The target is the bacterial large ribosomal subunit protein uL18.

Target sequence: MAFNKNLRRSRIKRSVRKKISGTDARPRLSVFKSNTGIYAQLIDDLKGHTLAQASSKELGNKANINVSTSKEVGKKLAERAVAGGLTEVVFDRNGYLYHGNVKALAEGAREGGLKF

Starting nanobody, numbered sequentially along the chain: EVQLVESGGGLVQPGGSLTLSCAASGFTFSDYSWAWYRQAPGKKRELVAGISRSGTKNYMDSVKGRFTISRDNAKNSVYLQMNSLRAEDTAVYYCAANRYLNLNNLYWGQGTLVTVSS

In silico complex, binder last:
Amino acid sequence: MAFNKNLRRSRIKRSVRKKISGTDARPRLSVFKSNTGIYAQLIDDLKGHTLAQASSKELGNKANINVSTSKEVGKKLAERAVAGGLTEVVFDRNGYLYHGNVKALAEGAREGGLKF
Amino acid sequence: EVQLVESGGGLVQPGGSLTLSCAASGFTFSDYSWAWYRQAPGKKRELVAGISRSGTKNYMDSVKGRFTISRDNAKNSVYLQMNSLRAEDTAVYYCAANRYLNLNNLYWGQGTLVTVSS
């Protein structure tokens, strides 16, 4: 109980003290989930630009939000990044817990060639 | 408008070397990331090497240690030095570029054929 609370506070303090910030050489991989999709973006925070993106919507109308489709989204984003000469990113789980679909997306991104 | 012209392809024996060049026309060369792709007959096009705007390089595993990508912003050119060539390196090689702001879209050259055969 207390350990989990301290771990959460440590993550919050780290996020506040060290803003997760992407650059053109090491962009921020941001994950977002909605009721209808899972999305990933590579962001240059210095210039406020999205460099690449991928989503479950690209996998077809039947693409459900699950571990398998989340992994495919991560792989697709990684392919776009590597094609653009980028392999290092800073992962931003955007407040989500690192498990399930978010973890699967991250694993797919690593399998596609991203390092974080 | 960005135009990409590849050169340097040809016939070479296994173990040989080639240097591919890609000349780009455009004032904003520094805004682009660059890559070399290749496509063998009947195969999917695959990324060989990439270089970011800042000069960070990446390579597919099978070419690491044999191929070197580089860029010369002053000459608007990108190069692929290919050493220790193997038969499986035979393919049409394409130069490709992204604008920094749109890695979802690539600009492509016409390709240059590399044949590695004894």

Every structure and binding effect described here is computed, not measured.

The first design makes two changes in the binder's CDR2, G50I and S52Y. G50 only grazes target G85, and S52 lies lightly against target G84, G85 and L86. Relative to the starting design, predicted affinity is lowered. The model finds no reliable placement for this binder. Two bulky side chains may crowd this glycine-rich stretch of the target, and the starting sequence remains the working design.

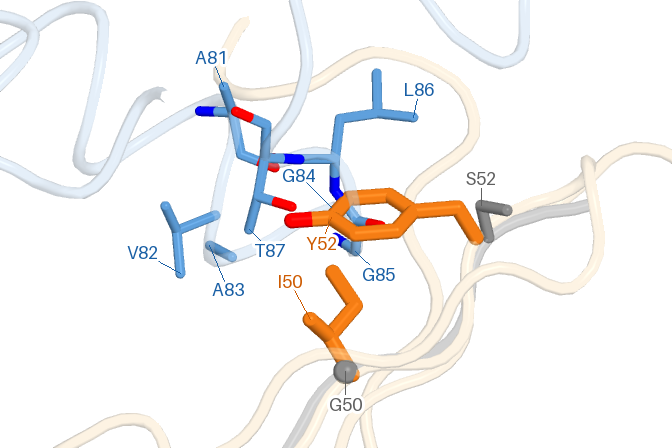
G50I and S52Y laid onto the earlier pose near target G84, G85 and L86, with old side chains gray, new ones orange and target residues blue. The close-ups each come from a single predicted structure, whose polar contacts are dashed; a bond that most other predictions lack is treated as absent in the text.

S52R is next paired with N98R in CDR3. Both original residues make only glancing contact, S52 with target G84 to L86 and N98 with target A83 and G84. With the arginines in place, predicted binding falls. No dependable complex emerges, perhaps because long, charged side chains suit this small, uncharged patch poorly.

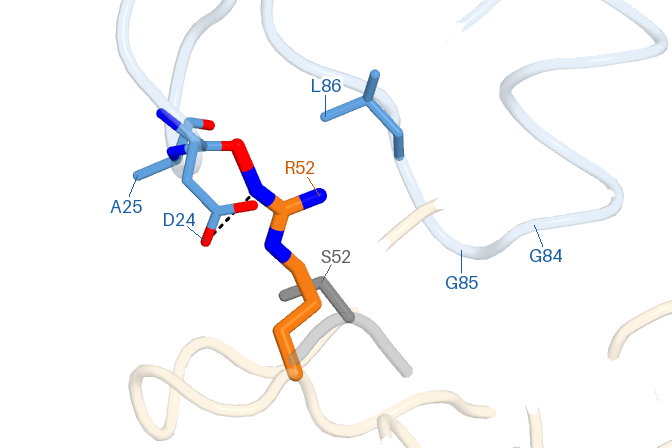
S52R beside target D24, G84, G85 and L86.

Consider S52D with N58D. Binder S52 skims the target around G85, while N58 hydrogen-bonds to the G85 backbone and rests against target T87. The pair weakens predicted affinity, and the bound arrangement is uncertain. Aspartate lacks the hydrogen-bond donors of serine and asparagine and may be repelled by backbone carbonyls, though neither change is tested alone.

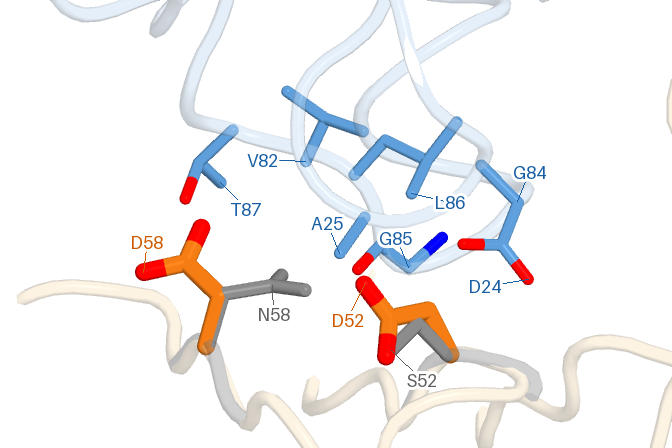
S52D and N58D laid onto the earlier pose near target G84, G85 and T87.

N98I and L101S both alter CDR3, where N98 brushes target A83 and G84 and L101 leans on target H49. Computed affinity is raised, and both changes enter the working design. I98 now packs against A83 and G84 at the end of a target helix, while S101 keeps the H49 contact. A better nonpolar fit at position 98 is plausible, but the serine may also contribute.

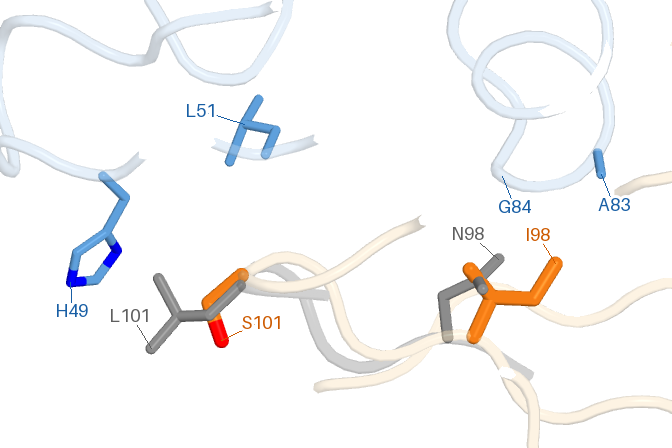
N98I and L101S with target H49, A83 and G84.

The next design carries R53H and N104T. Binder R53 forms a salt bridge with target D24, although it also lies near the positive target K47. Binder N104 hydrogen-bonds to the backbone of target Q53 and packs against Q53 and R80. Modelled binding falls sharply, and no convincing pose is found. Disturbing two polar contacts at once could explain the loss, since histidine is mostly neutral and threonine has a shorter reach than asparagine.

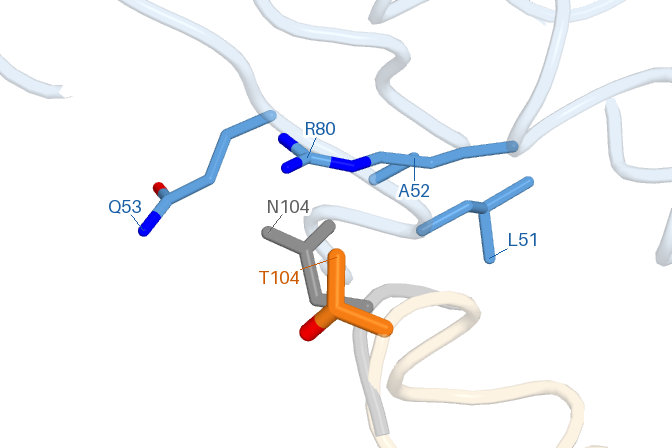
N104T beside target A52, Q53 and R80.

K57T alters a CDR2 residue with no steady target contact, and I98R replaces the isoleucine lying against target A83 and G84. Together they weaken predicted affinity. The new contacts cannot be assigned with confidence. A charge on that nonpolar patch is the likelier cause, although an indirect effect of K57T remains possible.

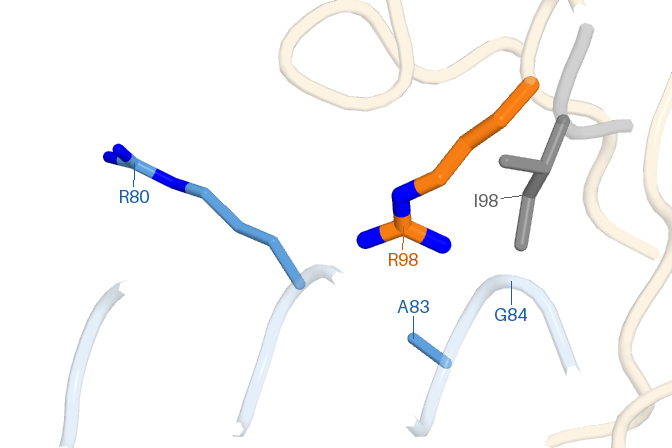
I98R near target R80, A83 and G84.

Consider Y100R alone. This CDR3 tyrosine rests against target D24 and L51 and hydrogen-bonds to target D44. Relative to the working design, predicted affinity is greatly raised, and the change is kept. R100 gives up the D44 bond but forms a salt bridge with D24, hydrogen-bonds to its backbone and packs against target L86. Arginine probably suits the site because its charged tip complements the acidic loop residue while its long stem offers a surface for packing.

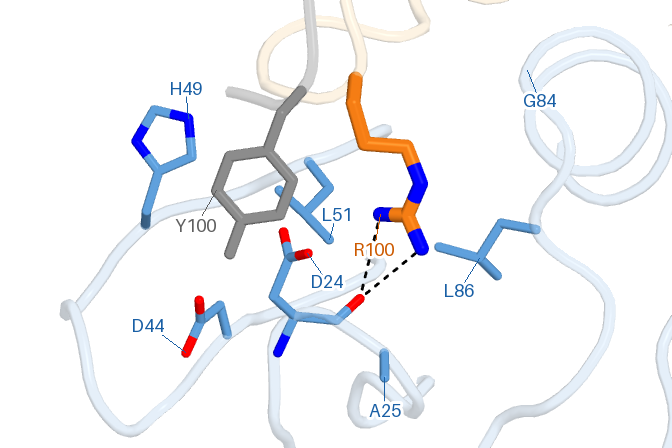
Y100R among target D24, D44, L51 and L86.

A35Y is combined with R100M. Binder A35, in CDR1, just reaches target A83, while R100 engages target D24 and L86. With these changes in place, computed binding falls steeply, and the binder has no well-defined position. Methionine is long and flexible but cannot form a salt bridge, and tyrosine may be too large for the space beside A83.

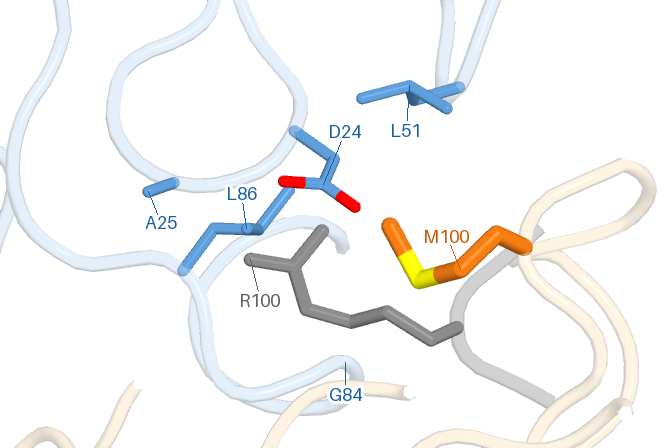
R100M near target D24, L51 and L86.

L103V and N104Y alter the part of CDR3 that runs along a target strand. L103 makes a backbone-to-backbone hydrogen bond with target L51 and packs against L51 and A52, while N104 meets target Q53 and R80. The pair greatly weakens predicted affinity and yields no trustworthy pose. Valine can in principle keep a backbone bond, so reduced packing or the bulk of tyrosine may be what upsets the pairing.

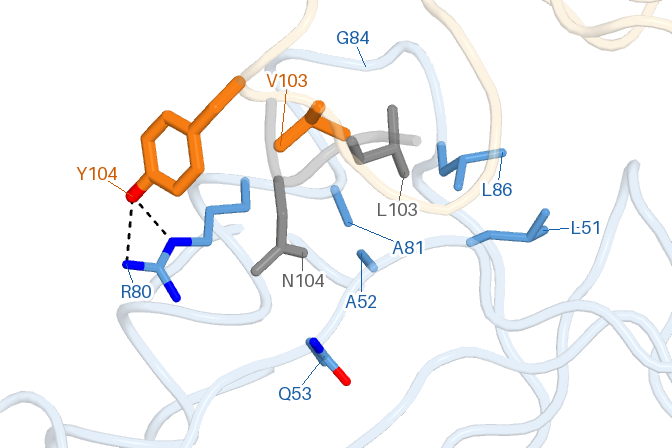
L103V and N104Y along target L51, A52, Q53 and R80.

Now take I98T with L106P. Binder I98 sits against target A83 and G84, whereas L106, late in CDR3, has no lasting target contact. Predicted affinity is neither clearly raised nor lowered, and the working design stands. T98 only grazes the patch and P106 makes no steady contact, but binder R100 gains packing against target D24 and L51. Losses and gains may roughly cancel.

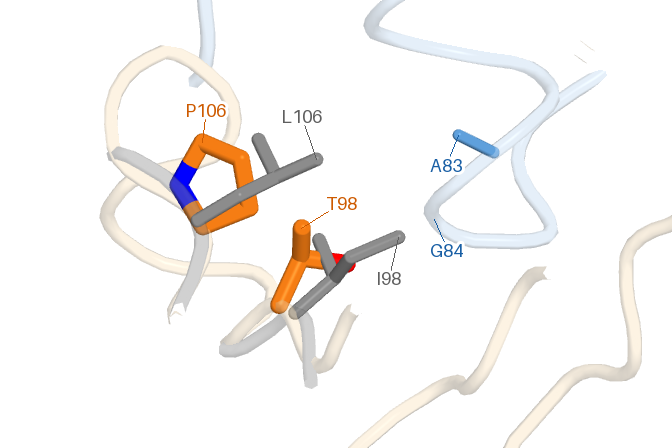
I98T and L106P with target A83 and G84.

I98R and R100Y replace the binder's isoleucine at target A83 and G84 and its arginine at target D24 and L86. With both in place, modelled binding falls a long way, and the geometry of the complex is unresolved. Returning to tyrosine undoes a large predicted gain, and an arginine two positions earlier apparently cannot make up for it. Where the charge sits seems to matter more than the net charge of the loop.

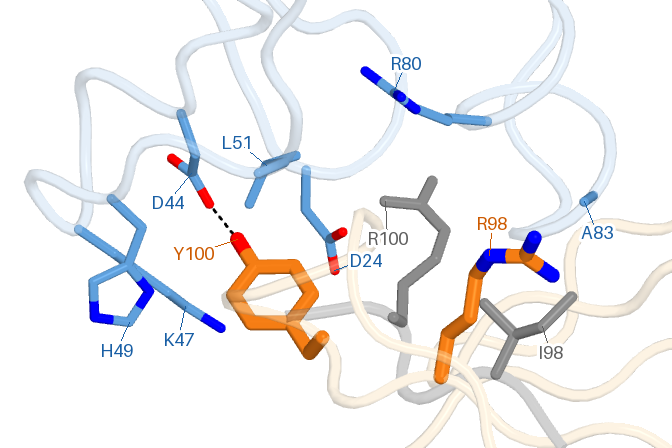
I98R and R100Y with target D24, D44, R80 and A83.

S52T comes with I98D. In the working design, S52 now rests against target G85, and I98 covers target A83 and G84. These changes severely weaken expected affinity and leave no credible pose. Burying aspartate against a nonpolar surface is likely to be costly, and the extra methyl group of threonine may crowd G85.

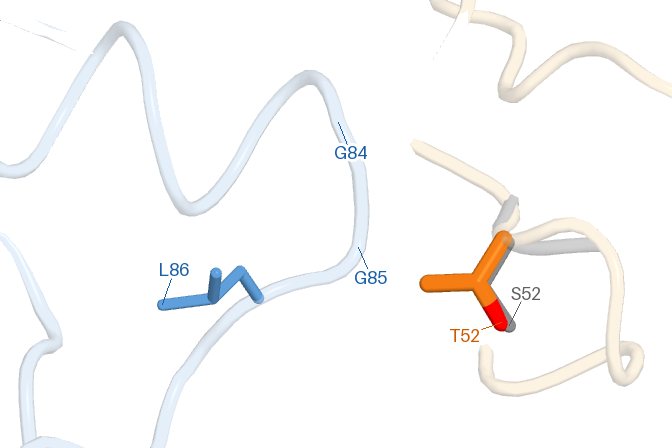
S52T laid onto the earlier pose beside target G84, G85 and L86.

Consider S52Y with N102S. Binder S52 contacts target G85, and N102 in CDR3 lightly brushes target L51. Predicted affinity is greatly lowered. Yet Y52 hydrogen-bonds to the backbone of target V82 and packs against G84 and G85, while S102 keeps the faint L51 contact. These contacts do not explain the loss, which cannot be assigned to either change.

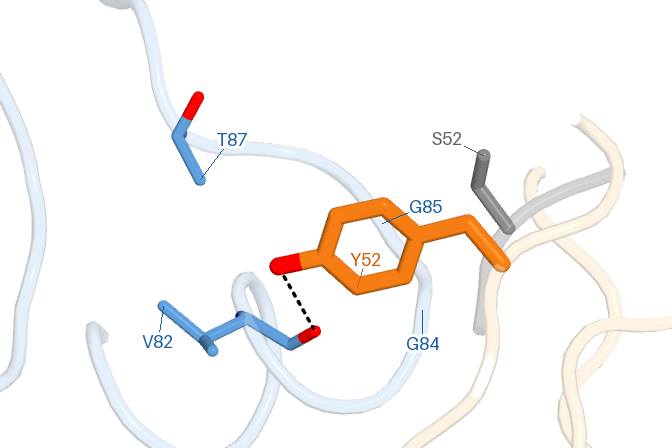
S52Y beside target V82, G84, G85 and T87.

N104D alone puts a carboxylate in place of the amide that bonds to the backbone of target Q53 and packs against Q53 and R80. With this change, computed binding falls sharply. D104 still hydrogen-bonds to the Q53 backbone, but its packing shifts to target A52, and no salt bridge with R80 appears. The likely inference is that the charge pays for leaving water without finding a partner, so keeping the backbone bond is not enough.

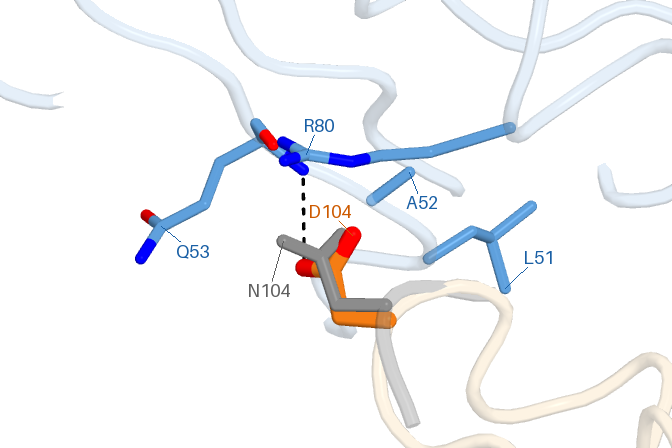
N104D with target A52, Q53 and R80.

W34M in CDR1 is paired with L106P. Binder W34 scarcely reaches target A83, and L106 has no regular partner on the target. The pair improves predicted affinity, and both changes are carried forward. M34 is just as marginal a contact and P106 still makes no steady one, so the interface offers no explanation. The effect may lie within the binder, through altered core packing or a CDR3 stiffened by proline.

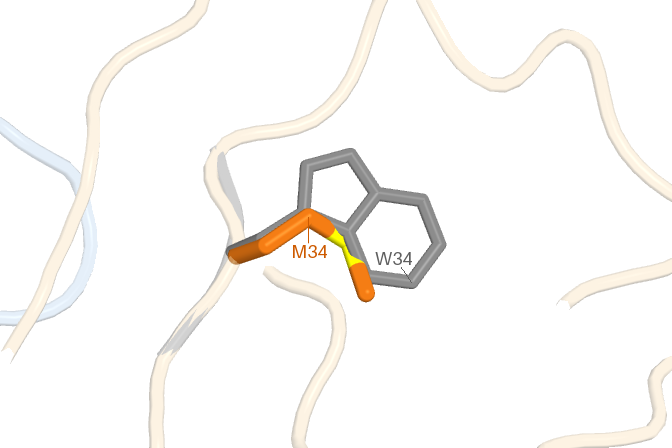
W34M, with no target residue close enough to be drawn.

Next comes N102T, at a binder residue that only skims target L51. Relative to the working design, modelled affinity is lowered. T102 touches L51 just as lightly, so the contacts leave the result unexplained. Asparagine adopts turn conformations that are difficult for the branched threonine, and it may help to position binder L103 and N104.

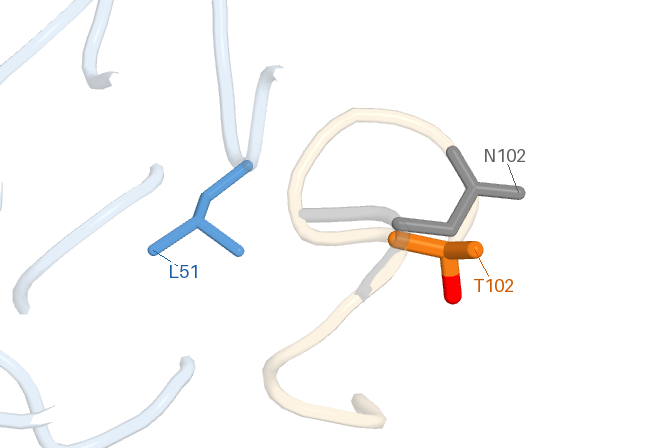
N102T beside target L51.

R53S is combined with I98R. By this stage binder R53 has no steady target contact, while I98 still lies against target A83 and G84. With these changes in place, predicted binding falls. S53 finds no partner, R98 packs against the same two residues, and binder R100 gains contact with target L51. Arginine can evidently reach the patch, but its charge may be unwelcome there, close to target R80. Losing R53 may also play a part.

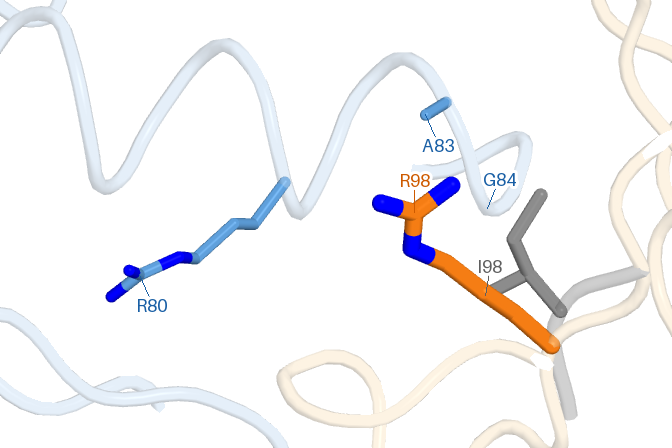
I98R with target R80, A83 and G84.

R100K and N104I alter the binder residues that bond to the backbones of target D24 and Q53, with R100 also forming the D24 salt bridge. The pair strongly weakens computed affinity. K100 keeps the salt bridge but loses the backbone bond and the packing against target L86. I104 retains only contact with target R80, and binder N58 gains packing against target T87. The two missing hydrogen bonds are a likely cause, though their shares cannot be separated.

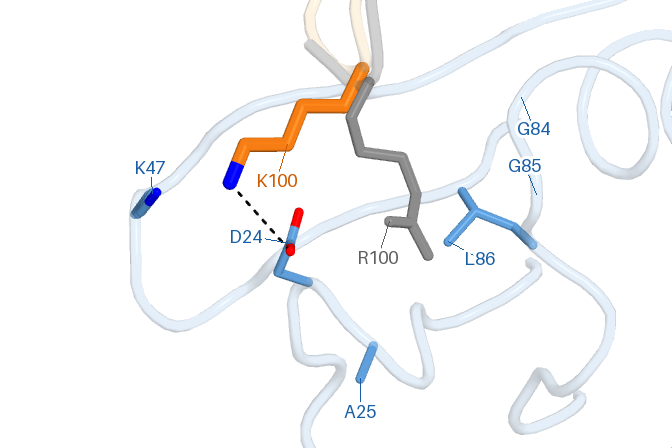
R100K near target D24, K47 and L86.

Consider S33F in CDR1, where the serine lies against target G84 and hydrogen-bonds to its backbone. Predicted affinity is lowered. F33 packs against target G84 and G85 but cannot make the hydrogen bond, and binder I98 loses its contact with G84. The ring seems to exchange a precise polar contact for bulk that disturbs a neighbour.

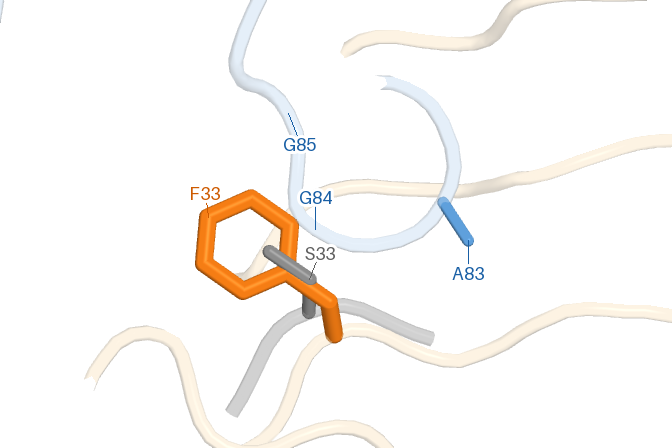
S33F beside target A83, G84 and G85.

The best design overall carries W34M, N98I, Y100R, L101S and L106P. It is predicted to bind far better than the starting design, and its interface is modelled with confidence.

Its sequence is: EVQLVESGGGLVQPGGSLTLSCAASGFTFSDYSMAWYRQAPGKKRELVAGISRSGTKNYMDSVKGRFTISRDNAKNSVYLQMNSLRAEDTAVYYCAAIRRSNLNNPYWGQGTLVTVSS

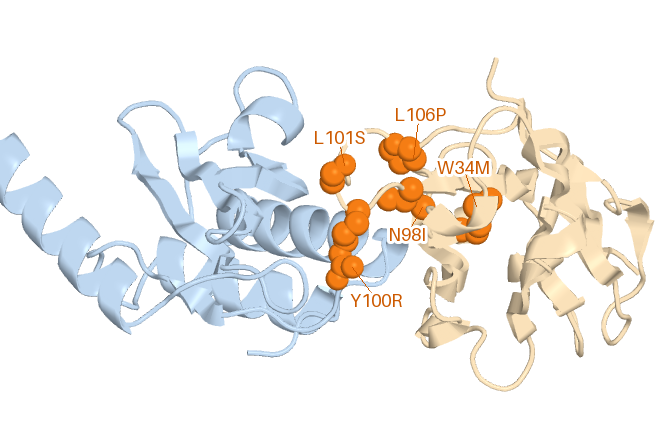
The whole final complex, with the target pale blue, the binder pale orange and side chains that differ from the start as orange spheres.

The predictions favor a binder that holds this target mainly through CDR3. At position 100 they favor arginine, which engages both the charge and the backbone of target D24 and packs against L86. At 104 they favor a neutral asparagine against target Q53 and R80, next to a leucine at 103 whose backbone pairs with target L51. Asparagine also does better than threonine at 102, possibly because of loop shape.

Around target V82 to G85, the favored surface is close-fitting and uncharged. Binder I98, Y37 and L47 gather on target A83, N58 rests against V82, and the small S33 bonds to the backbone of G84. Binder M34 and P106 are favored as a pair, for reasons the contacts do not reveal.

Single changes argue against tyrosine at 100, aspartate at 104 and phenylalanine at 33. Paired changes argue, less directly, against a charge at 98 or anything larger than serine at 52. In these predictions, preserving the existing hydrogen bonds to the target's backbone, and the packing around them, serves a binder better than adding bulk to make more contact.